Fitting an antibody Fv to a hydrogenase surface

This site asks one binder to satisfy several kinds of chemistry: a chain end with sulfur-containing side chains and polar backbone groups, hydrophobic patches on strands and a helix, and scattered acidic residues. The target is a hydrogenase, or possibly one domain of it, from an unclassified Candidatus Bathyarchaeota.

Target sequence: MCLAVPGLVESVAGRTAVVDFGGVKREAVVDLMEPGAVKPGVYVLVHTGFVIQILDRREAEETLELWREVLRNVEPYGEL

Starting Fv: VH: QVQLQESGPGLVAPSQSLSITCTVSGFSFTDAFDNWVRQPPGKGLEWLGMIDSEGARLYNSALKSRLSISKDNSKSQVFLKMNSLHTDDTARYYCARNEGPDKWYWGQGTTLTVSS VL: DIVLTQSPASLSASVGETVTITCRASGNVLKLFAWYQQKQGKSPQLLVYYIDKLGDGVPSRFSGSGSGTQYSLKINSLQPDDFGSYYCQHFFLAPMTFGGGTKLEIK

Computed backbone of the complex, before any changes:
Amino acid sequence: MCLAVPGLVESVAGRTAVVDFGGVKREAVVDLMEPGAVKPGVYVLVHTGFVIQILDRREAEETLELWREVLRNVEPYGEL
Amino acid sequence: QVQLQESGPGLVAPSQSLSITCTVSGFSFTDAFDNWVRQPPGKGLEWLGMIDSEGARLYNSALKSRLSISKDNSKSQVFLKMNSLHTDDTARYYCARNEGPDKWYWGQGTTLTVSS
Amino acid sequence: DIVLTQSPASLSASVGETVTITCRASGNVLKLFAWYQQKQGKSPQLLVYYIDKLGDGVPSRFSGSGSGTQYSLKINSLQPDDFGSYYCQHFFLAPMTFGGGTKLEIK
Repeated sequence: MCLAVPGLVESVAGRTAVVDFGGVKREAVVDLMEPGAVKPGVYVLVHTGFVIQILDRREAEETLELWREVLRNVEPYGEL
Repeated sequence: QVQLQESGPGLVAPSQSLSITCTVSGFSFTDAFDNWVRQPPGKGLEWLGMIDSEGARLYNSALKSRLSISKDNSKSQVFLKMNSLHTDDTARYYCARNEGPDKWYWGQGTTLTVSS
Repeated sequence: DIVLTQSPASLSASVGETVTITCRASGNVLKLFAWYQQKQGKSPQLLVYYIDKLGDGVPSRFSGSGSGTQYSLKINSLQPDDFGSYYCQHFFLAPMTFGGGTKLEIK
């Protein structure tokens, strides 16, 4: 039970992609996807460090809009 | 191999506060997500909130004003605090951890009864 | 909030029968959809994740399907161990929500 994050693939090297989540870049494993399906410029959902789904542009834009609302409710930083 | 165990007070009076501790063993701290879920007797499951490995938190909006989730990575513990308890808060409380696509682990749960 | 409407609320069936439980989402949850089994007095256990992927150790007589807003869990050839409660769940947006549950009872 954790949130999946939409992002834009920046590069792919071997079994990993660098995914841009609105300025924050993280690596994600592409092993769950068909070979060659994850390419620079493709929108993806990432869950638990894995690319789990490719989004078309419309799905990506709608998902990012909803995700921005979720982020406004996230409380960053744990208690000290 | 990951194991979770909840511990809490069992019985609490209305208007008081609840604290429940989830102790996690057999895990690494990379990208794990800890969740709290409750289940009233004979009813369904309700997600309460989550905390990630860095301490970022997200709460069920209906309960947000009364909830606080925190963690102590050095003790491998996750905490749920809930204020202003009602009898409707009577439920079994679970912690649940996700560490990968199919690595979802649940504790046995601990029962909270809110009664005068 | 995305609401999951699960049906039926209860279901009686015999060992060896095939049953289908459905779950309708009020909005598209993409692949962020799971099914859980909960036996009386036990914690929930993952059955299916990402719509149609079986959890570790889950028998192949369980299968999930669906897309967008409509999802199903199918249990082929029911075994005695399959009786209990079943919950659908999405984890696309907060709050993450569960369906109301389906109690599967032996006939």

All structures and binding outcomes described here are computed, not measured. Numbering runs sequentially along each chain rather than following an antibody scheme. Binder residues are marked heavy or light, and all others belong to the target.

In the starting model, target Met1 sits between the variable domains, against heavy Asn35, heavy Val37, heavy Trp106, light Met96 and light Phe98. Heavy CDR2 runs alongside target Glu75, while the light-chain loops cover the target's strands and helix. Each candidate is compared with the parent sequence, the best design up to that point.

1. Histidine in place of heavy Arg57 (CDR2), with serine in place of heavy Pro101 (CDR3), is computed to be unfavorable. Histidine keeps the backbone pairing with target Glu75 but loses the salt bridge, and serine gives up proline's contact with target Phe50. Either loss could be responsible, and the parent sequence stays.

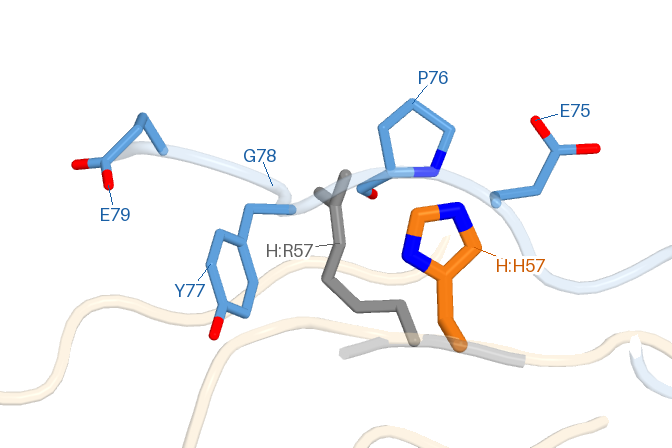
Histidine in place of heavy Arg57 near target Glu75 and Tyr77, with the old side chain gray, the new one orange and the target blue. In every panel, a dashed line is a polar contact in that particular model; the description keeps to bonds found in a majority of the models.

2. With threonine in place of heavy Asn98 (CDR3), the modelled interface improves. Asparagine only grazes the target, whereas threonine hydrogen-bonds to the backbone of target Met1 and rests against Met1 and Cys2. Its hydroxyl and methyl groups probably suit this mix of polar backbone and nonpolar side chains. The swap is carried forward.

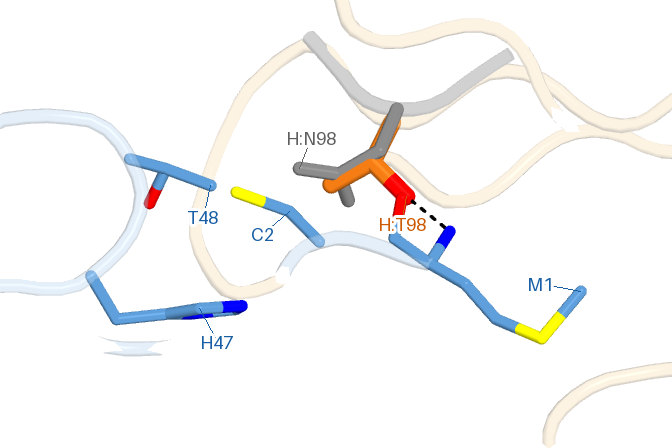
Threonine in place of heavy Asn98, with target Met1, Cys2, His47 and Thr48.

3. Alanine in place of light Leu32 (CDR1) and leucine in place of light Phe92 (CDR3) are together computed to be favorable. Alanine largely withdraws from target Ala4 and Leu45, while the new leucine meets Leu45 instead of Thr63 and Leu66. Light Phe91 gains a backbone hydrogen bond with target Ala4, suggesting that smaller side chains let the loop settle closer. Both swaps are kept.

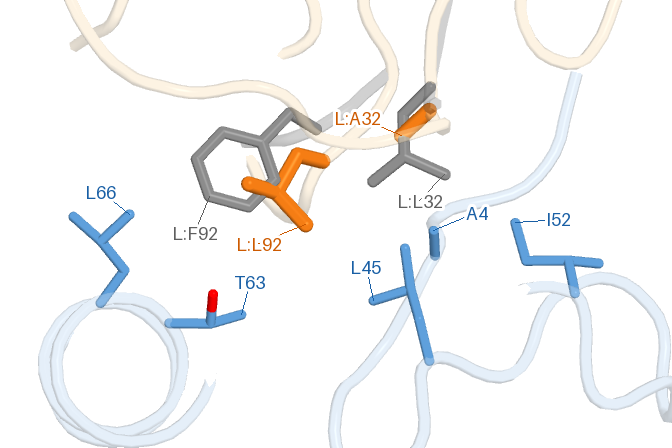
Leucine in place of light Phe92 and alanine in place of light Leu32, with target Ala4, Leu45, Thr63 and Leu66.

4. This candidate has threonine in place of heavy Phe33 (CDR1) and alanine in place of light Leu92, and the modelled interface improves. Threonine preserves the contact with target Cys2, while alanine lets go of Leu45 and neighboring light Leu93 sheds contacts. Heavy Val37 and heavy Trp47 gain packing against target Met1, which may outweigh those losses. Both swaps enter the parent sequence.

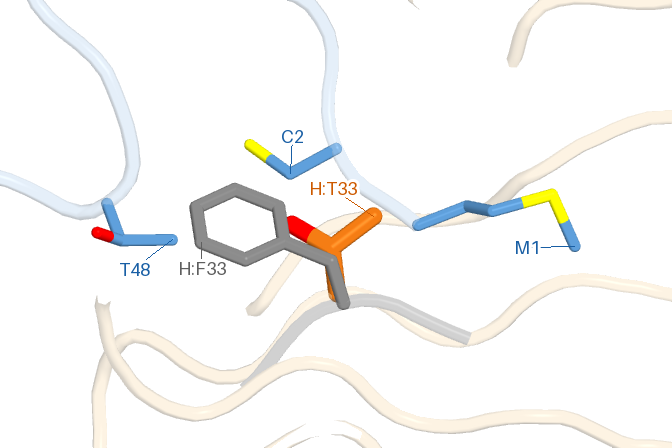
Threonine in place of heavy Phe33, with target Met1, Cys2 and Thr48.

5. Tyrosine in place of heavy Pro101 is computed to be neutral. Both rings lie against target Leu32 and Phe50, and tyrosine adds a backbone hydrogen bond to Thr48. Proline may already cover this hydrophobic patch adequately, and it stays.

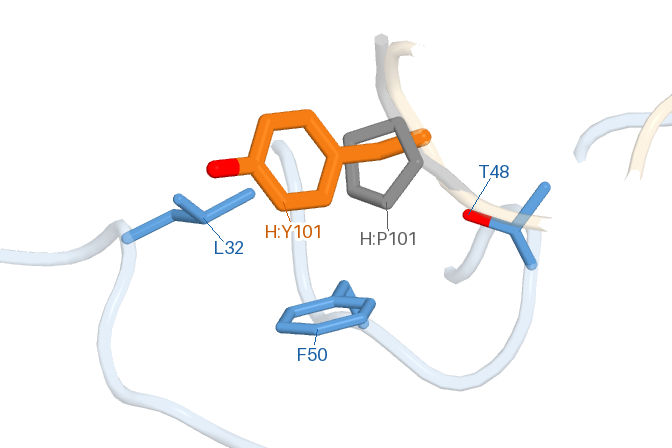
Tyrosine in place of heavy Pro101, with target Leu32, Thr48 and Phe50.

6. With serine in place of heavy Thr98 and lysine in place of light Ala32, the modelled interface deteriorates sharply. No reliable binding geometry emerges, so the new contacts are unknown. Serine removes a methyl group near target Met1 and Cys2, and lysine brings bulk and charge toward nonpolar Ala4 and Leu45. Either could be harmful, and both are dropped.

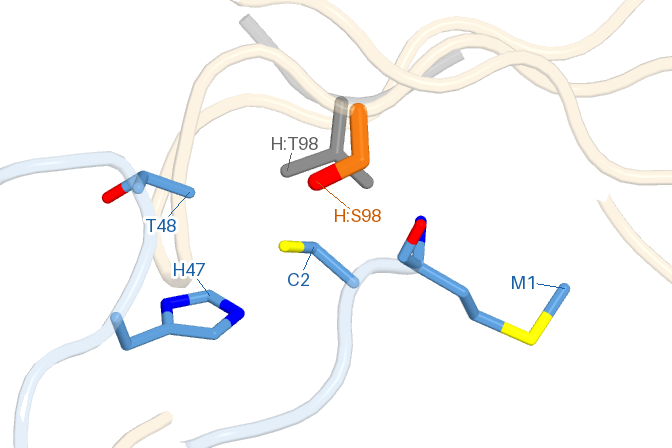
Serine in place of heavy Thr98, overlaid on the earlier design's pose beside target Met1 and Cys2.

7. Histidine in place of heavy Gly55 (CDR2) leaves the modelled interface about as good as before. Glycine merely skirts the target's tail, while histidine leans on target Tyr77. A contact with this possibly mobile loop may be worth little, and the swap is not adopted.

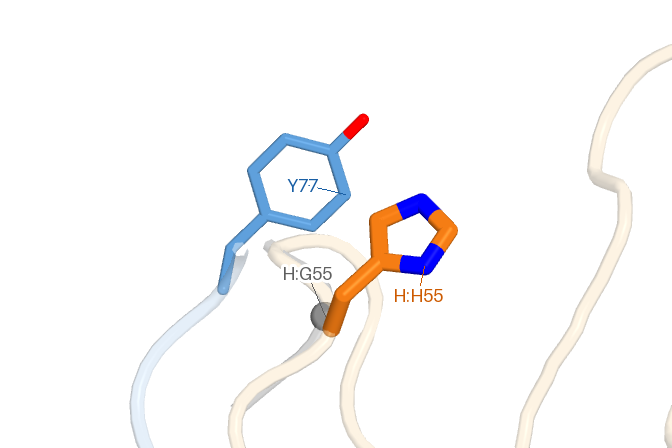
Histidine in place of heavy Gly55, beside target Tyr77.

8. Valine in place of light Met96 (CDR3) makes little computed difference. The shorter side chain still touches target Met1 but no longer reaches Leu3, which suggests that this extra reach is dispensable. Methionine remains.

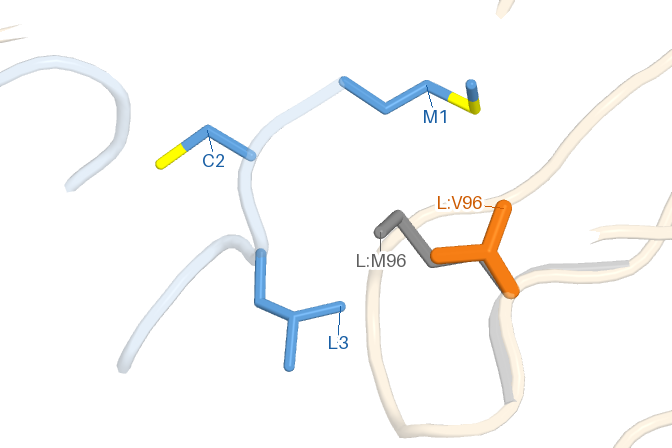
Valine in place of light Met96, with target Met1, Cys2 and Leu3.

9. Arginine in place of light Asn28 (CDR1) is computed to be neither favorable nor unfavorable. Asparagine hardly reaches target Glu59, whereas arginine forms salt bridges with Glu59 and Glu62. Elsewhere, heavy Glu54 loses its salt bridge to target Arg26. The changes may cancel, or water may compete effectively for these charges. The parent sequence stands.

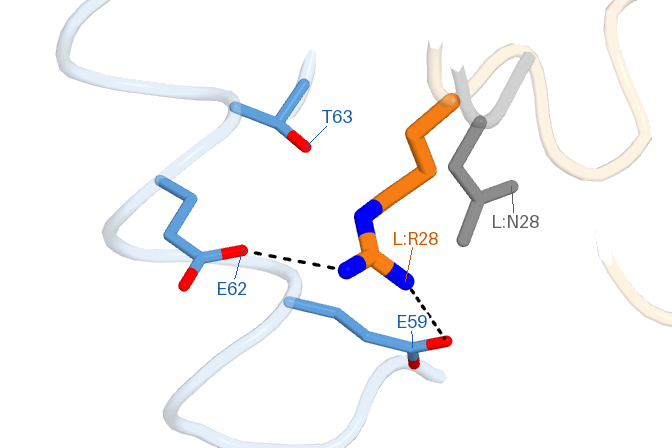
Arginine in place of light Asn28, with target Glu59, Glu62 and Thr63.

10. This candidate combines isoleucine in place of heavy Gly55, serine in place of heavy Ala56, isoleucine in place of light Ala92 and glycine in place of light Leu93. The modelled interface improves. The heavy CDR2 positions remain only loosely engaged with the target's tail. Light Ile92 spans target Leu45, Thr63 and Leu66, beyond alanine's reach. Glycine surrenders leucine's packing on target Leu66 and Val70, but light Ile2 now meets Leu66. Repacking between strand and helix is a plausible cause, although no swap is tested alone. All are carried forward.

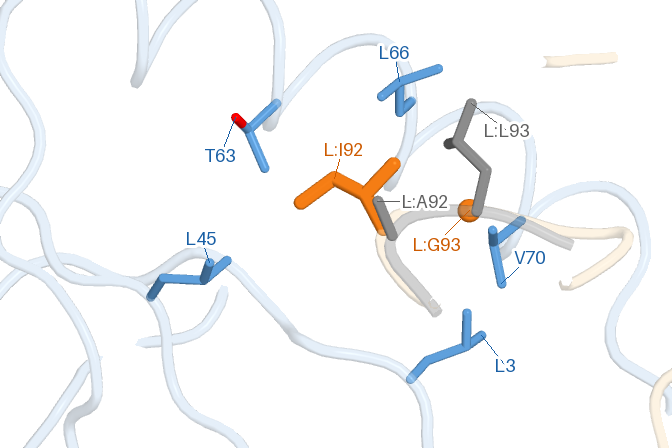
Isoleucine in place of light Ala92 and glycine in place of light Leu93, with target Leu45, Thr63, Leu66 and Val70.

11. With histidine in place of heavy Trp104 (CDR3), the modelled interface holds steady. Tryptophan's contact with target His47 disappears, while light Met96 picks up target Cys2. The large ring seems nonessential, though the parent sequence retains it.

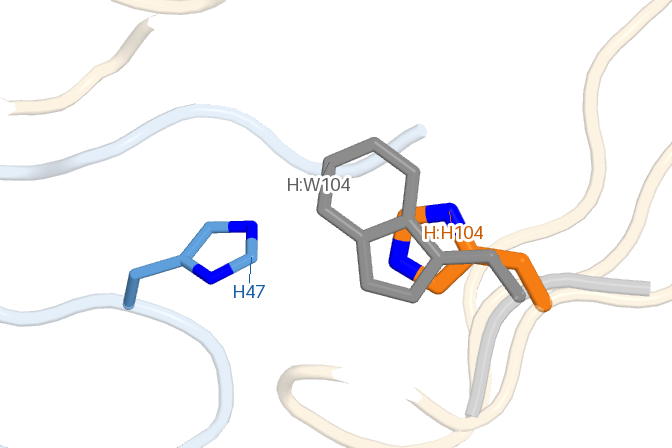
Histidine in place of heavy Trp104, near target His47.

12. Leucine in place of heavy Asp31 and aspartate in place of heavy Asn35, both in CDR1, are computed to be neutral together. Heavy position 31 has no lasting target contact either way. The new aspartate stays against target Met1 but loses the hydrogen bond to its backbone, perhaps offset by heavy Trp104 now touching Met1. Neither swap is kept.

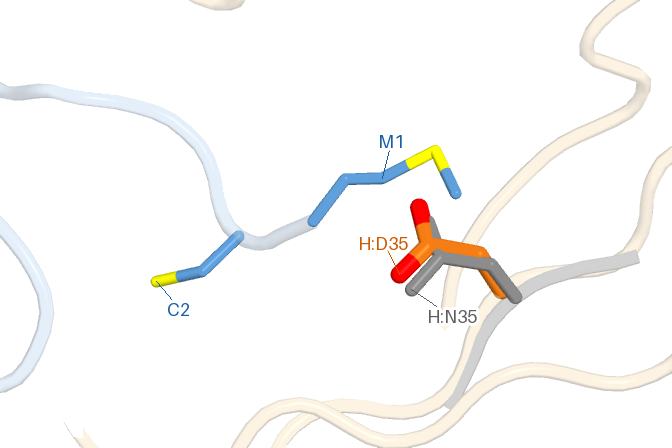
Aspartate in place of heavy Asn35, with target Met1 and Cys2.

13. This candidate carries serine in place of heavy Thr98, alanine in place of heavy Gly100, proline in place of light Lys31 and methionine in place of light Gly93. It is computed to be strongly unfavorable. Serine loses the hydrogen bond to target Met1 and the contact with Cys2. Proline, which lacks a backbone NH, forfeits the hydrogen bond to target Gln53, and adjacent light Leu30 comes away from target Leu45, Gln53 and Glu59. Alanine still only brushes target Thr48, while methionine gains Val70. The lost hydrogen bonds and loosened light CDR1 are likely causes, but their effects cannot be separated. The set is discarded.

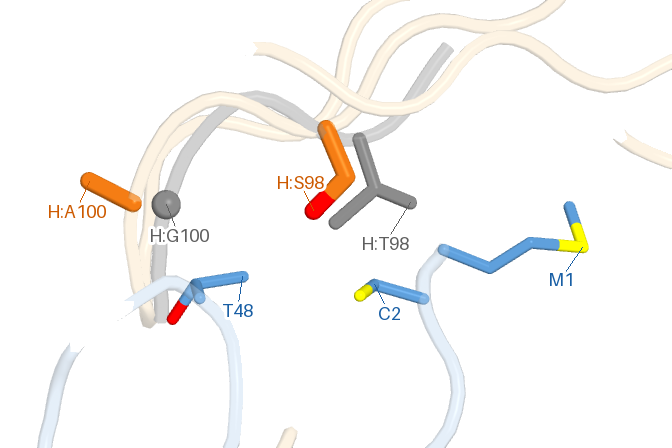
Serine in place of heavy Thr98 and alanine in place of heavy Gly100, with target Met1, Cys2 and Thr48.

14. Given tyrosine in place of heavy Glu54 (CDR2) and arginine in place of light Ile92, the modelled interface deteriorates. Tyrosine, like glutamate, scarcely meets target Arg26. The new arginine hydrogen-bonds to target Thr63 and the Glu59 backbone but abandons Leu45, and light Ile2 loses target Leu66. Polar bonds may be a poor trade for nonpolar packing here, though tyrosine could also contribute. Neither swap is retained.

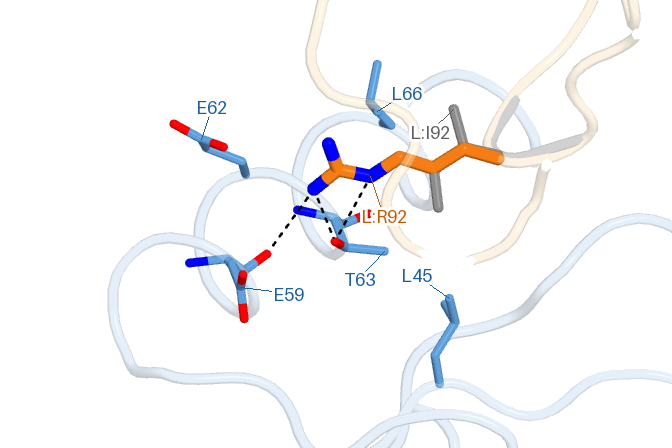
Arginine in place of light Ile92, with target Leu45, Glu59, Thr63 and Leu66.

15. Valine in place of light Ala94 (CDR3) is computed to be roughly neutral. Valine presses against target Leu3 and Val70, which alanine only skims. The contacts do not explain why this brings no gain, and alanine stays.

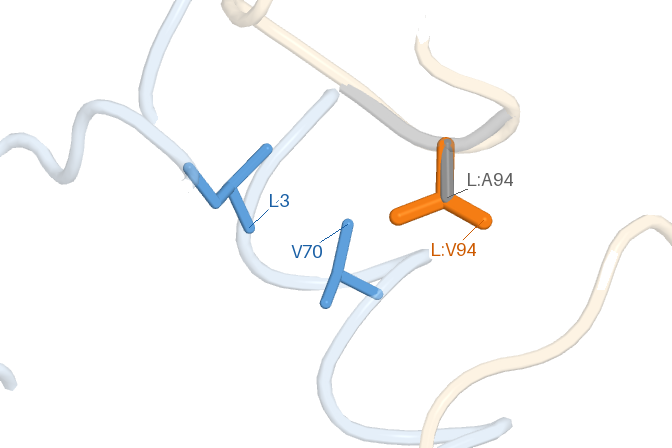
Valine in place of light Ala94, with target Leu3 and Val70.

16. With aspartate in place of heavy Thr33 and lysine in place of heavy Arg57, the modelled interface fares about the same. Aspartate maintains the contact with target Cys2. Lysine shifts its packing from target Glu75 to Leu80 while preserving the backbone pairing with Glu75. The retained contacts may account for this tolerance, and the parent sequence is unchanged.

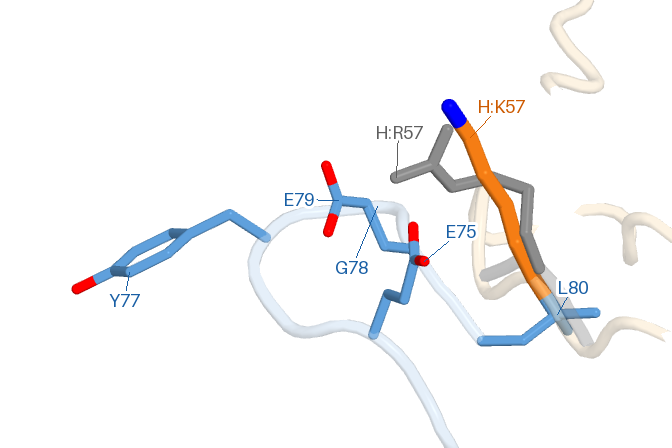
Lysine in place of heavy Arg57, with target Glu75, Tyr77 and Leu80.

17. Phenylalanine in place of light Ile92, a return to the starting residue, is computed to be strongly unfavorable. The ring touches target Thr63 and Leu66 but misses Leu45. Light Ile2 also loses target Leu66, and heavy Val37 loses target Met1. This lone swap suggests that shape matters beyond hydrophobicity, with the bulky ring perhaps shifting how the target sits. Isoleucine is retained.

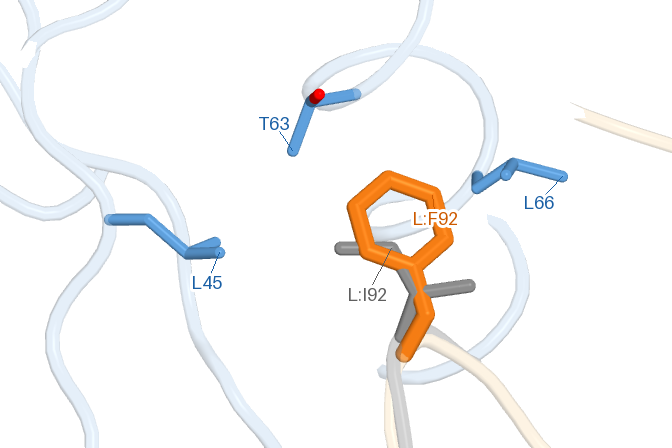
Phenylalanine in place of light Ile92, with target Leu45, Thr63 and Leu66.

The best design overall is candidate 10, which builds on candidates 2, 3 and 4. Its interface is modelled with confidence and is computed to be far more favorable than that of the starting Fv.

Final Fv: VH: QVQLQESGPGLVAPSQSLSITCTVSGFSFTDATDNWVRQPPGKGLEWLGMIDSEISRLYNSALKSRLSISKDNSKSQVFLKMNSLHTDDTARYYCARTEGPDKWYWGQGTTLTVSS VL: DIVLTQSPASLSASVGETVTITCRASGNVLKAFAWYQQKQGKSPQLLVYYIDKLGDGVPSRFSGSGSGTQYSLKINSLQPDDFGSYYCQHFIGAPMTFGGGTKLEIK

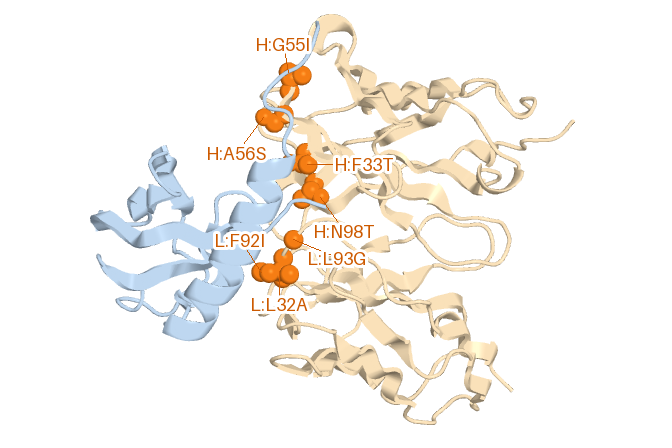
The final complex, with the target pale blue, the binder pale orange and side chains that differ from the start as orange spheres.

The predictions favor a binder that encloses target Met1 in a largely hydrophobic pocket lined by heavy Val37, heavy Trp106, light Met96 and light Phe98. Threonine at heavy 98 adds both packing and a hydrogen bond to the target backbone. At light 92, they favor a branched aliphatic side chain, isoleucine, that bridges target Leu45, Thr63 and Leu66. Small residues at heavy 33, light 32 and light 93 accompany gains, though only in combined swaps. The model also features backbone hydrogen bonds from light Lys31, light Phe91 and heavy Arg57 to target Gln53, Ala4 and Glu75, respectively, and accepts either proline or tyrosine at heavy 101 against target Phe50.

The clearest choice to avoid is phenylalanine at light 92. Arginine there, serine at heavy 98 or 101, histidine at heavy 57, proline at light 31 and lysine at light 32 are suspect, although each appears only alongside other swaps. Extra salt bridges to the target's helix and extra packing on its tail bring no predicted benefit.